# Mutating a minibinder against a Phenylobacterium cupin

The target, a cupin from Phenylobacterium (possibly one domain of it): MIRALLLAAAVAAPAPVTTPLKSLEATAAGQPITPPPGPVEVKVSQTDIPAGGQIPPHKHPWPRYVYVISGRIQVDNLVTGQSYELKAGDASIDPVDQWHQARALDGAPARLIAIDQVPPGATNLIRKAP

The starting minibinder, 70 residues long: NDDPYSKGFSTSFIIPSSIIDENNKEATQRIIAIAAKYAAADEAGASDEEKQALMEEFAEDMLRFAAENS

Computed backbone of the complex, before any changes:
Amino acid sequence: MIRALLLAAAVAAPAPVTTPLKSLEATAAGQPITPPPGPVEVKVSQTDIPAGGQIPPHKHPWPRYVYVISGRIQVDNLVTGQSYELKAGDASIDPVDQWHQARALDGAPARLIAIDQVPPGATNLIRKAP
Amino acid sequence: NDDPYSKGFSTSFIIPSSIIDENNKEATQRIIAIAAKYAAADEAGASDEEKQALMEEFAEDMLRFAAENS
Repeated sequence: MIRALLLAAAVAAPAPVTTPLKSLEATAAGQPITPPPGPVEVKVSQTDIPAGGQIPPHKHPWPRYVYVISGRIQVDNLVTGQSYELKAGDASIDPVDQWHQARALDGAPARLIAIDQVPPGATNLIRKAP
Repeated sequence: NDDPYSKGFSTSFIIPSSIIDENNKEATQRIIAIAAKYAAADEAGASDEEKQALMEEFAEDMLRFAAENS
């Protein structure tokens, strides 16, 4: 039964979570962080997700750093199926060019700061059409 | 910024992407440091003007970082 137990543990057990959520040398999806070529414009945003609310499916062509000011969120990567949580004091880099969504947890609002590195004048949000 | 839930502050500085690529760990640490400072200010009730001043400080820090690593 050793082989069957090992296979069951290897197959039935969830993969170790070696996510880049706190590595900050890669996106939450494990992608390398590549700034835009040439001049870099930094855009800072504060995002307020209401209680029970979510940021609907979207993606970023350029790196977006996220820091949670207050509350707790779940991020769902709609391309990879990965889900992860961020709470106050956590930082992450959003998946680049992969559809994802973020929702406030615990029936409480969440407040985030996002720091984008973009070509000057560029937008960093593409919303998924309904 | 097109995010419908966001209140955007914008700063602009010019550095080559190669400096960021070659020093990505330190650039990321500086981004996280200003984000934490912004969060502390926000929790203390900082005004929009005070938050904008933090973004100006961040831009100056990033320009020094680029100059030191060019």

All structures and binding changes here are computed, not measured.

## The site

The target offers a sheet with an accessible edge. The binder's opening loop and strand run along it, making backbone hydrogen bonds to target Val42, Val44, Gln46 and Asp48. The binder's second and third helices cover the largely hydrophobic face, including target Val44, Tyr65, Tyr67, Ile69, Ile113 and Ile115. Its first helix meets a proline-rich loop around target Pro35. Salt bridges join binder Asp3 to target Arg64 and binder Asp42 to target Arg111.

Each variant is built from, and compared with, the working design, meaning the best design so far.

## Variant 1: p.Ser17Ala and p.Ile31Leu

With p.Ser17Ala and p.Ile31Leu, predicted binding is essentially unchanged. In the binder's first helix, Ser17 rests against target Pro35 and Pro37, whereas alanine makes a backbone hydrogen bond to target Gly38. In the second helix, Leu31 covers target Tyr65 and Ile115 as the equally sized isoleucine does. Neither mutation is kept.

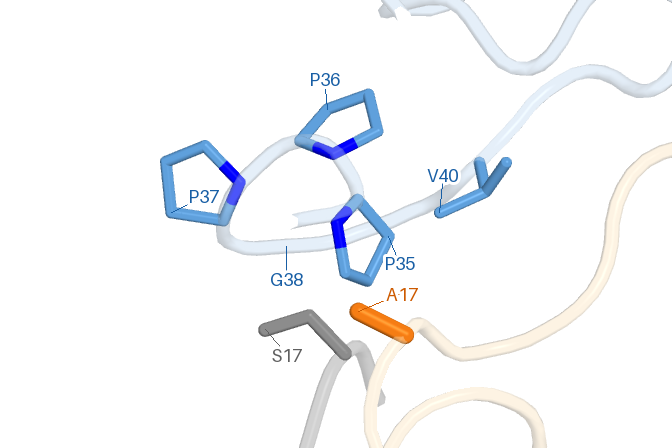
The p.Ser17Ala mutation beside target Pro35, Pro37 and Gly38, with the old side chain gray, the new one orange and target residues blue. Each close-up shows one of several predicted models, with close polar atoms joined by dashes; only those that persist from model to model count as bonds in the text.

## Variant 2: p.Phe13Tyr

The strand mutation p.Phe13Tyr makes predicted binding weaker. Both rings lie against target Val42, and tyrosine adds a backbone hydrogen bond there, but binder Phe58 loses contact with that valine. The added hydroxyl may be poorly suited to these nonpolar surroundings. The binder retains Phe13.

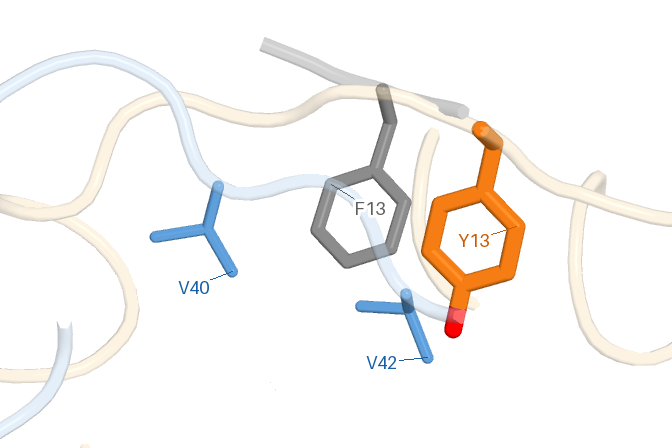
The p.Phe13Tyr mutation with target Val40 and Val42.

## Variant 3: p.Ile15Val and p.Pro16Ala

Combining p.Ile15Val and p.Pro16Ala gives a variant that comes out behind in the prediction. At the end of the binder's strand, Ile15 only grazes the target, while valine forms a backbone hydrogen bond to target Val40. Position 16 stays marginal to target Gly38. These contacts do not explain the decline, though losing proline's rigidity or isoleucine's bulk could affect the binder's own fold. Both mutations are dropped.

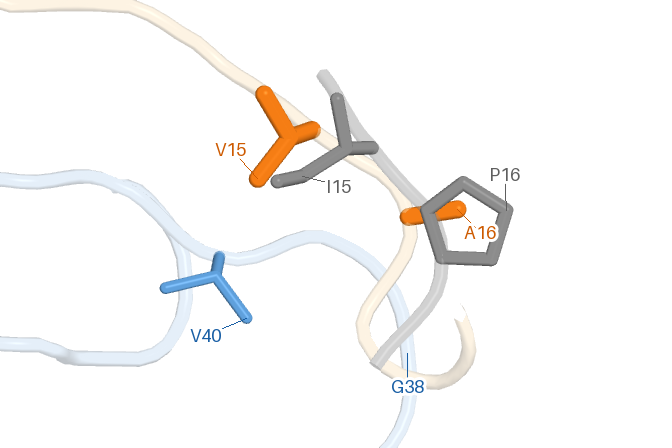
The p.Ile15Val and p.Pro16Ala mutations near target Gly38 and Val40.

## Variant 4: p.Ile34Phe

With p.Ile34Phe in the second helix, computed binding goes up sharply. Isoleucine hardly reaches target Ile115, but phenylalanine settles against both that residue and target Val44. The larger ring probably fills spare room over the hydrophobic sheet, burying more nonpolar surface. Elsewhere, binder Lys7 and Phe9 gain packing against target Gln46, while binder Ala36 and Ala39 ease away from target Tyr67. This becomes the working design.

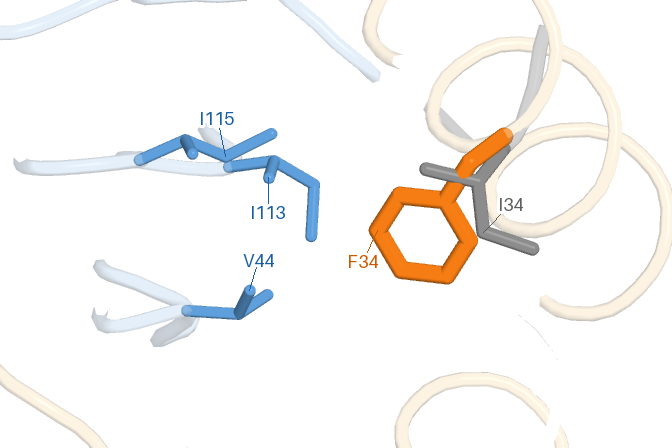
The p.Ile34Phe mutation among target Val44, Ile113 and Ile115, with the old binder laid onto the new pose.

## Variant 5: p.Ala36Phe

Introducing p.Ala36Phe leaves computed binding about the same. This second-helix alanine just brushes target Tyr67, and the ring reaches target Val17 instead. Meanwhile, binder Asp21 and Thr28 lose packing against target Pro35 and Leu24, respectively, which may offset the new contact. The mutation is not kept.

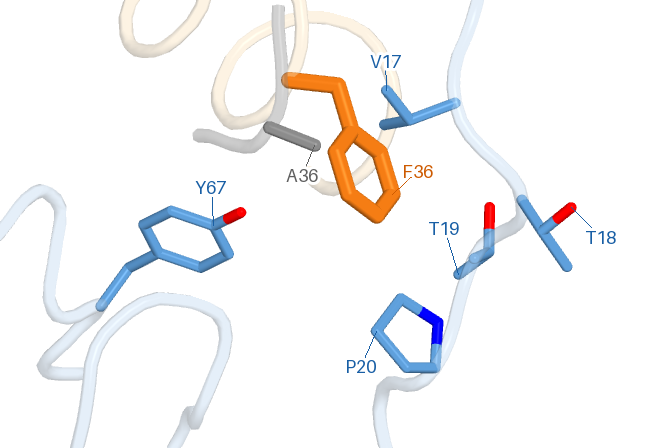
The p.Ala36Phe mutation with target Val17 and Tyr67.

## Variant 6: p.Ile14Thr

The p.Ile14Thr variant comes out roughly level in the prediction. On the binder's strand, isoleucine touches target Glu41 and Pro120, while threonine touches target Pro39 and Val40. Both side chains are beta-branched, a shape that suits strands, which may explain the tolerance. The binder retains Ile14.

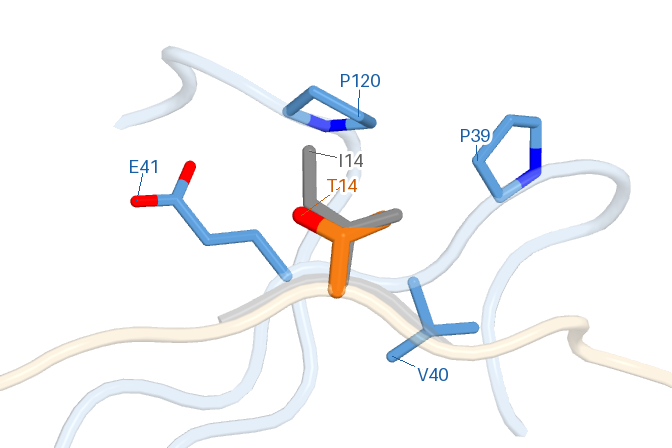
The p.Ile14Thr mutation beside target Pro39, Val40, Glu41 and Pro120.

## Variant 7: p.Ser10Thr and p.Ile20Val

Predicted binding is about unchanged by p.Ser10Thr with p.Ile20Val. The strand's Thr10 makes looser contact with target Ser45 than serine does. In the first helix, Ile20 nestles among target Pro35, Val40 and Gln117, whereas the shorter valine only skims the proline. New contacts from binder Phe34 to target Ile113 and binder Ala39 to target Tyr67 may compensate. Neither mutation is carried forward.

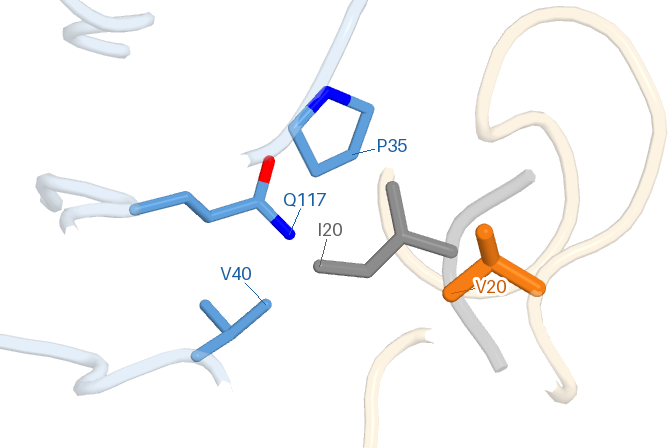
The p.Ile20Val mutation with target Pro35, Val40 and Gln117.

## Variant 8: p.Ile32Leu

Computed binding holds about steady with p.Ile32Leu. From the second helix, isoleucine meets target Lys22 and Leu24, and leucine keeps only the latter. The hydrophobic contact with target Leu24 seems indifferent to where the side chain branches. The working design stays as it is.

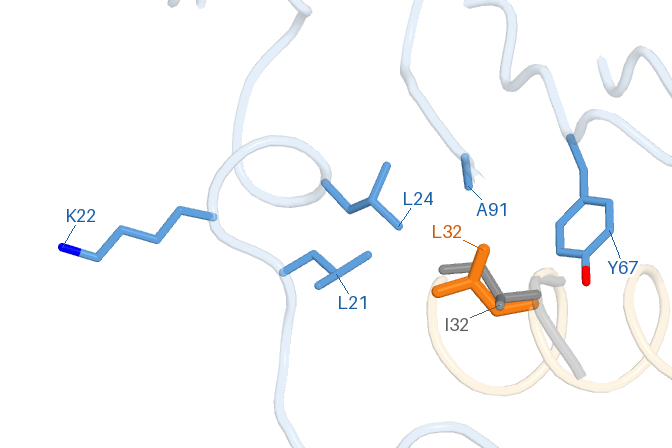
The p.Ile32Leu mutation near target Lys22 and Leu24.

## Variant 9: p.Pro4Ile

In the opening loop, p.Pro4Ile makes no clear difference to predicted binding. Proline lies against target Ile55 and Arg127, while isoleucine moves to target Pro56. This looks like an even exchange of peripheral packing, and the binder keeps its proline.

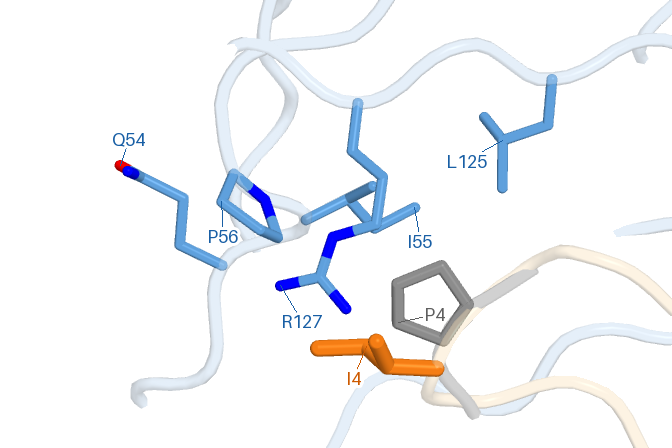
The p.Pro4Ile mutation with target Ile55, Pro56 and Arg127.

## Variant 10: p.Asn1Ser and p.Asp42Gln

The variant carrying p.Asn1Ser and p.Asp42Gln is expected to be a much weaker binder. At the binder's N-terminus, serine gives up asparagine's hydrogen bond to target Ser45 and finds no lasting partner. In the second helix, Gln42 still touches target Ile69, but its neutral amide cannot replace aspartate's salt bridge to target Arg111.

Losing that charge is a plausible cause, especially as binder Lys51 sits near the same arginine in the starting design and could repel it. The mutations come together, however, so their effects cannot be separated. Both are discarded.

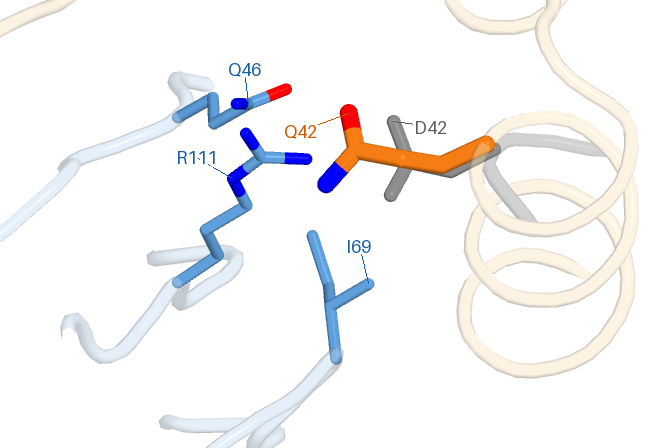
The p.Asp42Gln mutation beside target Gln46, Ile69 and Arg111.

## Variant 11: p.Phe34Ile and p.Met55Tyr

With p.Phe34Ile and p.Met55Tyr, predicted binding is greatly reduced. Binder Ile34 loses the ring's contact with target Val44 and scarcely reaches target Ile115. In the third helix, Tyr55 keeps methionine's contact with target Val44 but not with target Ser45. Variant 4 isolates the opposite change at position 34, so removing the ring probably explains much of the loss, and tyrosine's own effect remains unknown. Neither mutation is kept.

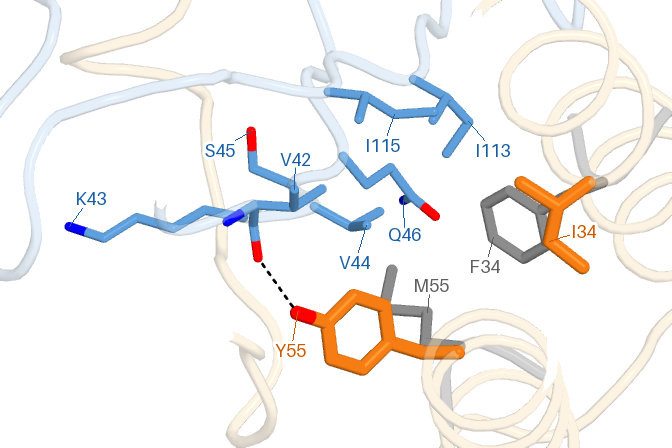
The p.Met55Tyr and p.Phe34Ile mutations with target Val44, Ser45 and Ile115.

## Variant 12: p.Phe58Arg

Computed binding goes down steeply with p.Phe58Arg. The third-helix phenylalanine presses against target Val44, while arginine makes only glancing contact with target Val44 and Ile115. The likely cost is both lost packing and a charge placed in a hydrophobic region where water cannot easily stabilize it. The binder retains Phe58.

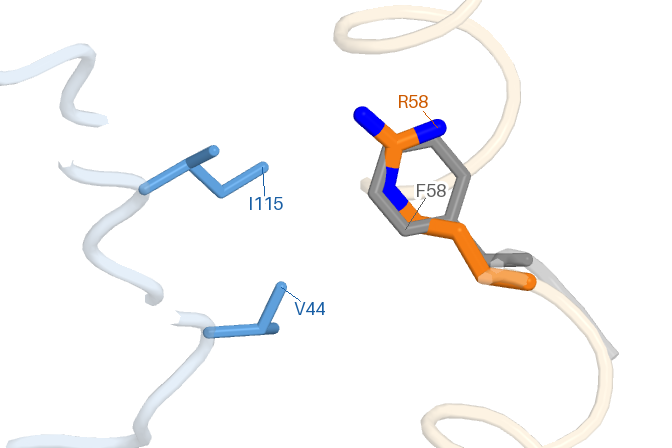
The p.Phe58Arg mutation near target Val44 and Ile115.

## Variant 13: p.Asn24Gln

With p.Asn24Gln in the second helix, predicted binding is stronger. Asparagine sits at the fringe of target Leu24, Ile33 and Tyr65, whereas glutamine hydrogen-bonds to the backbone of target Ile33. Its extra methylene probably brings the amide within reach. Binder Phe34 also shifts from target Ile115 to Ile113, and binder Ala39 regains target Tyr67. The mutation joins p.Ile34Phe in the working design.

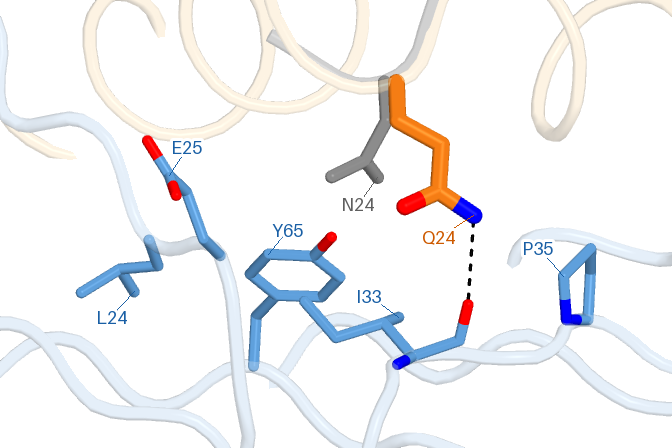
The p.Asn24Gln mutation with target Leu24, Ile33 and Tyr65.

## Variant 14: p.Ser17Asn and p.Ile32Phe

Together, p.Ser17Asn and p.Ile32Phe leave predicted binding much as it is. Binder Asn17 trades serine's hydrogen bonding with target Gly38 for the backbone of target Pro36. Binder Phe32 spreads beyond target Leu24 to target Lys22, Tyr65 and Ala91, but binder Thr28 loses its hydrogen bond to that tyrosine. Gains and losses may cancel, and neither mutation is adopted.

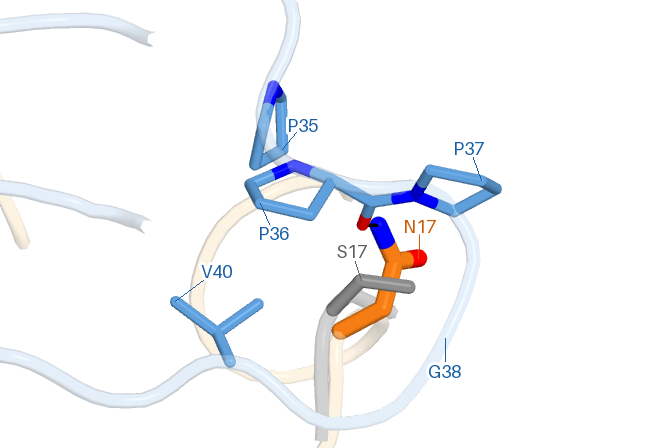
The p.Ser17Asn mutation beside target Pro36, Pro37 and Gly38.

## Variant 15: p.Tyr5Phe

The p.Tyr5Phe variant is expected to bind about as well as the working design. Either residue in this binder loop touches target Asp48, Ile49, Pro50 and Ile55 and makes the same backbone hydrogen bond, suggesting that the hydroxyl contributes little. A new salt bridge from binder Lys7 to target Asp48 brings no evident benefit. The tyrosine stays.

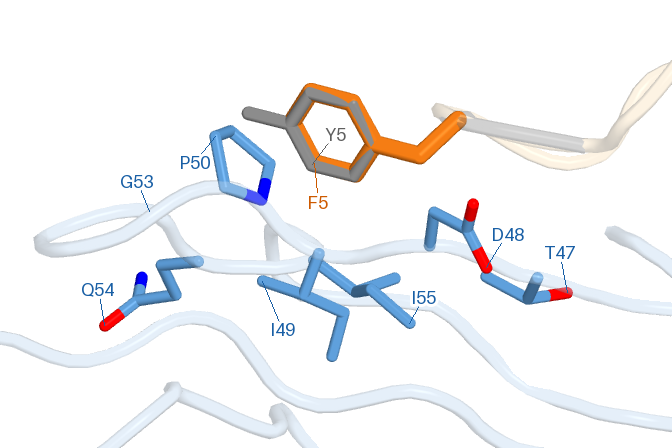
The p.Tyr5Phe mutation among target Asp48, Ile49, Pro50 and Ile55.

## Variant 16: p.Phe9Leu and p.Ala27Val

Pairing p.Phe9Leu with p.Ala27Val gives a variant that comes out ahead in the prediction. In the binder's opening loop, Leu9 keeps phenylalanine's packing against target Gln46 and adds a backbone hydrogen bond to it. In the second helix, Ala27 has no consistent target partner, while valine lightly touches target Gln117. Binder Ile14 also gains target Pro39, and binder Phe34 returns from target Ile113 to Ile115.

Leucine may let the backbone sit better along the sheet edge, but neither mutation is tested alone. Both are carried forward.

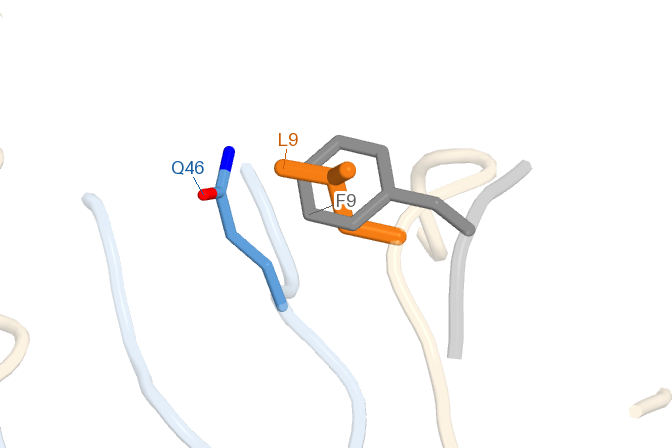
The p.Phe9Leu mutation with target Gln46.

## The resulting design

Variant 16 is the best overall, carrying p.Phe9Leu, p.Asn24Gln, p.Ala27Val and p.Ile34Phe. Its predicted binding is far stronger than the starting design's, and its interface is modelled with confidence.

Its sequence: NDDPYSKGLSTSFIIPSSIIDENQKEVTQRIIAFAAKYAAADEAGASDEEKQALMEEFAEDMLRFAAENS

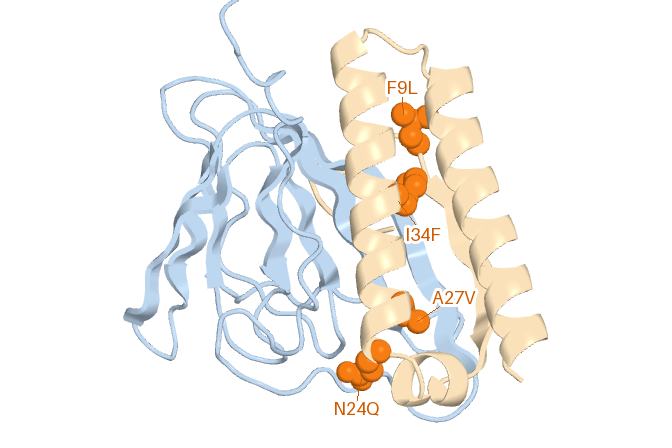
The whole complex, with the target pale blue, the binder pale orange and the side chains that differ from the start as orange spheres.

## What this target wants from a binder

Above all, the predictions favor large hydrophobic side chains over target Val44 and its neighbors Ile113 and Ile115. Phenylalanine at binder positions 34 and 58 has the clearest support, since a single mutation tests each. Binder Ile31, Tyr38 and Met55 extend this cover across the sheet.

Around that core, they favor polar groups that reach a partner: binder Gln24 for the backbone of target Ile33 and, less certainly, binder Asp42 for target Arg111. They also favor an extended binder segment, residues 5 to 15, paired with the backbone of target Val40 to Asp48, with Phe13 against target Val42. Binder Leu9 and Val27 are supported only as a pair.

The predictions argue against shrinking binder Phe34 to isoleucine, putting arginine at 58 or tyrosine at 13, and making the paired changes tried at 15 and 16 or at 1 and 42. Binder positions 4, 5, 10, 14, 17, 20, 31, 32 and 36 accept the substitutions tried, some only tested in pairs, without predicted gain. Added bulk is therefore favored selectively: a new ring improves computed binding at position 34, facing target Val44, but shows no such benefit toward the rim at 32 or 36.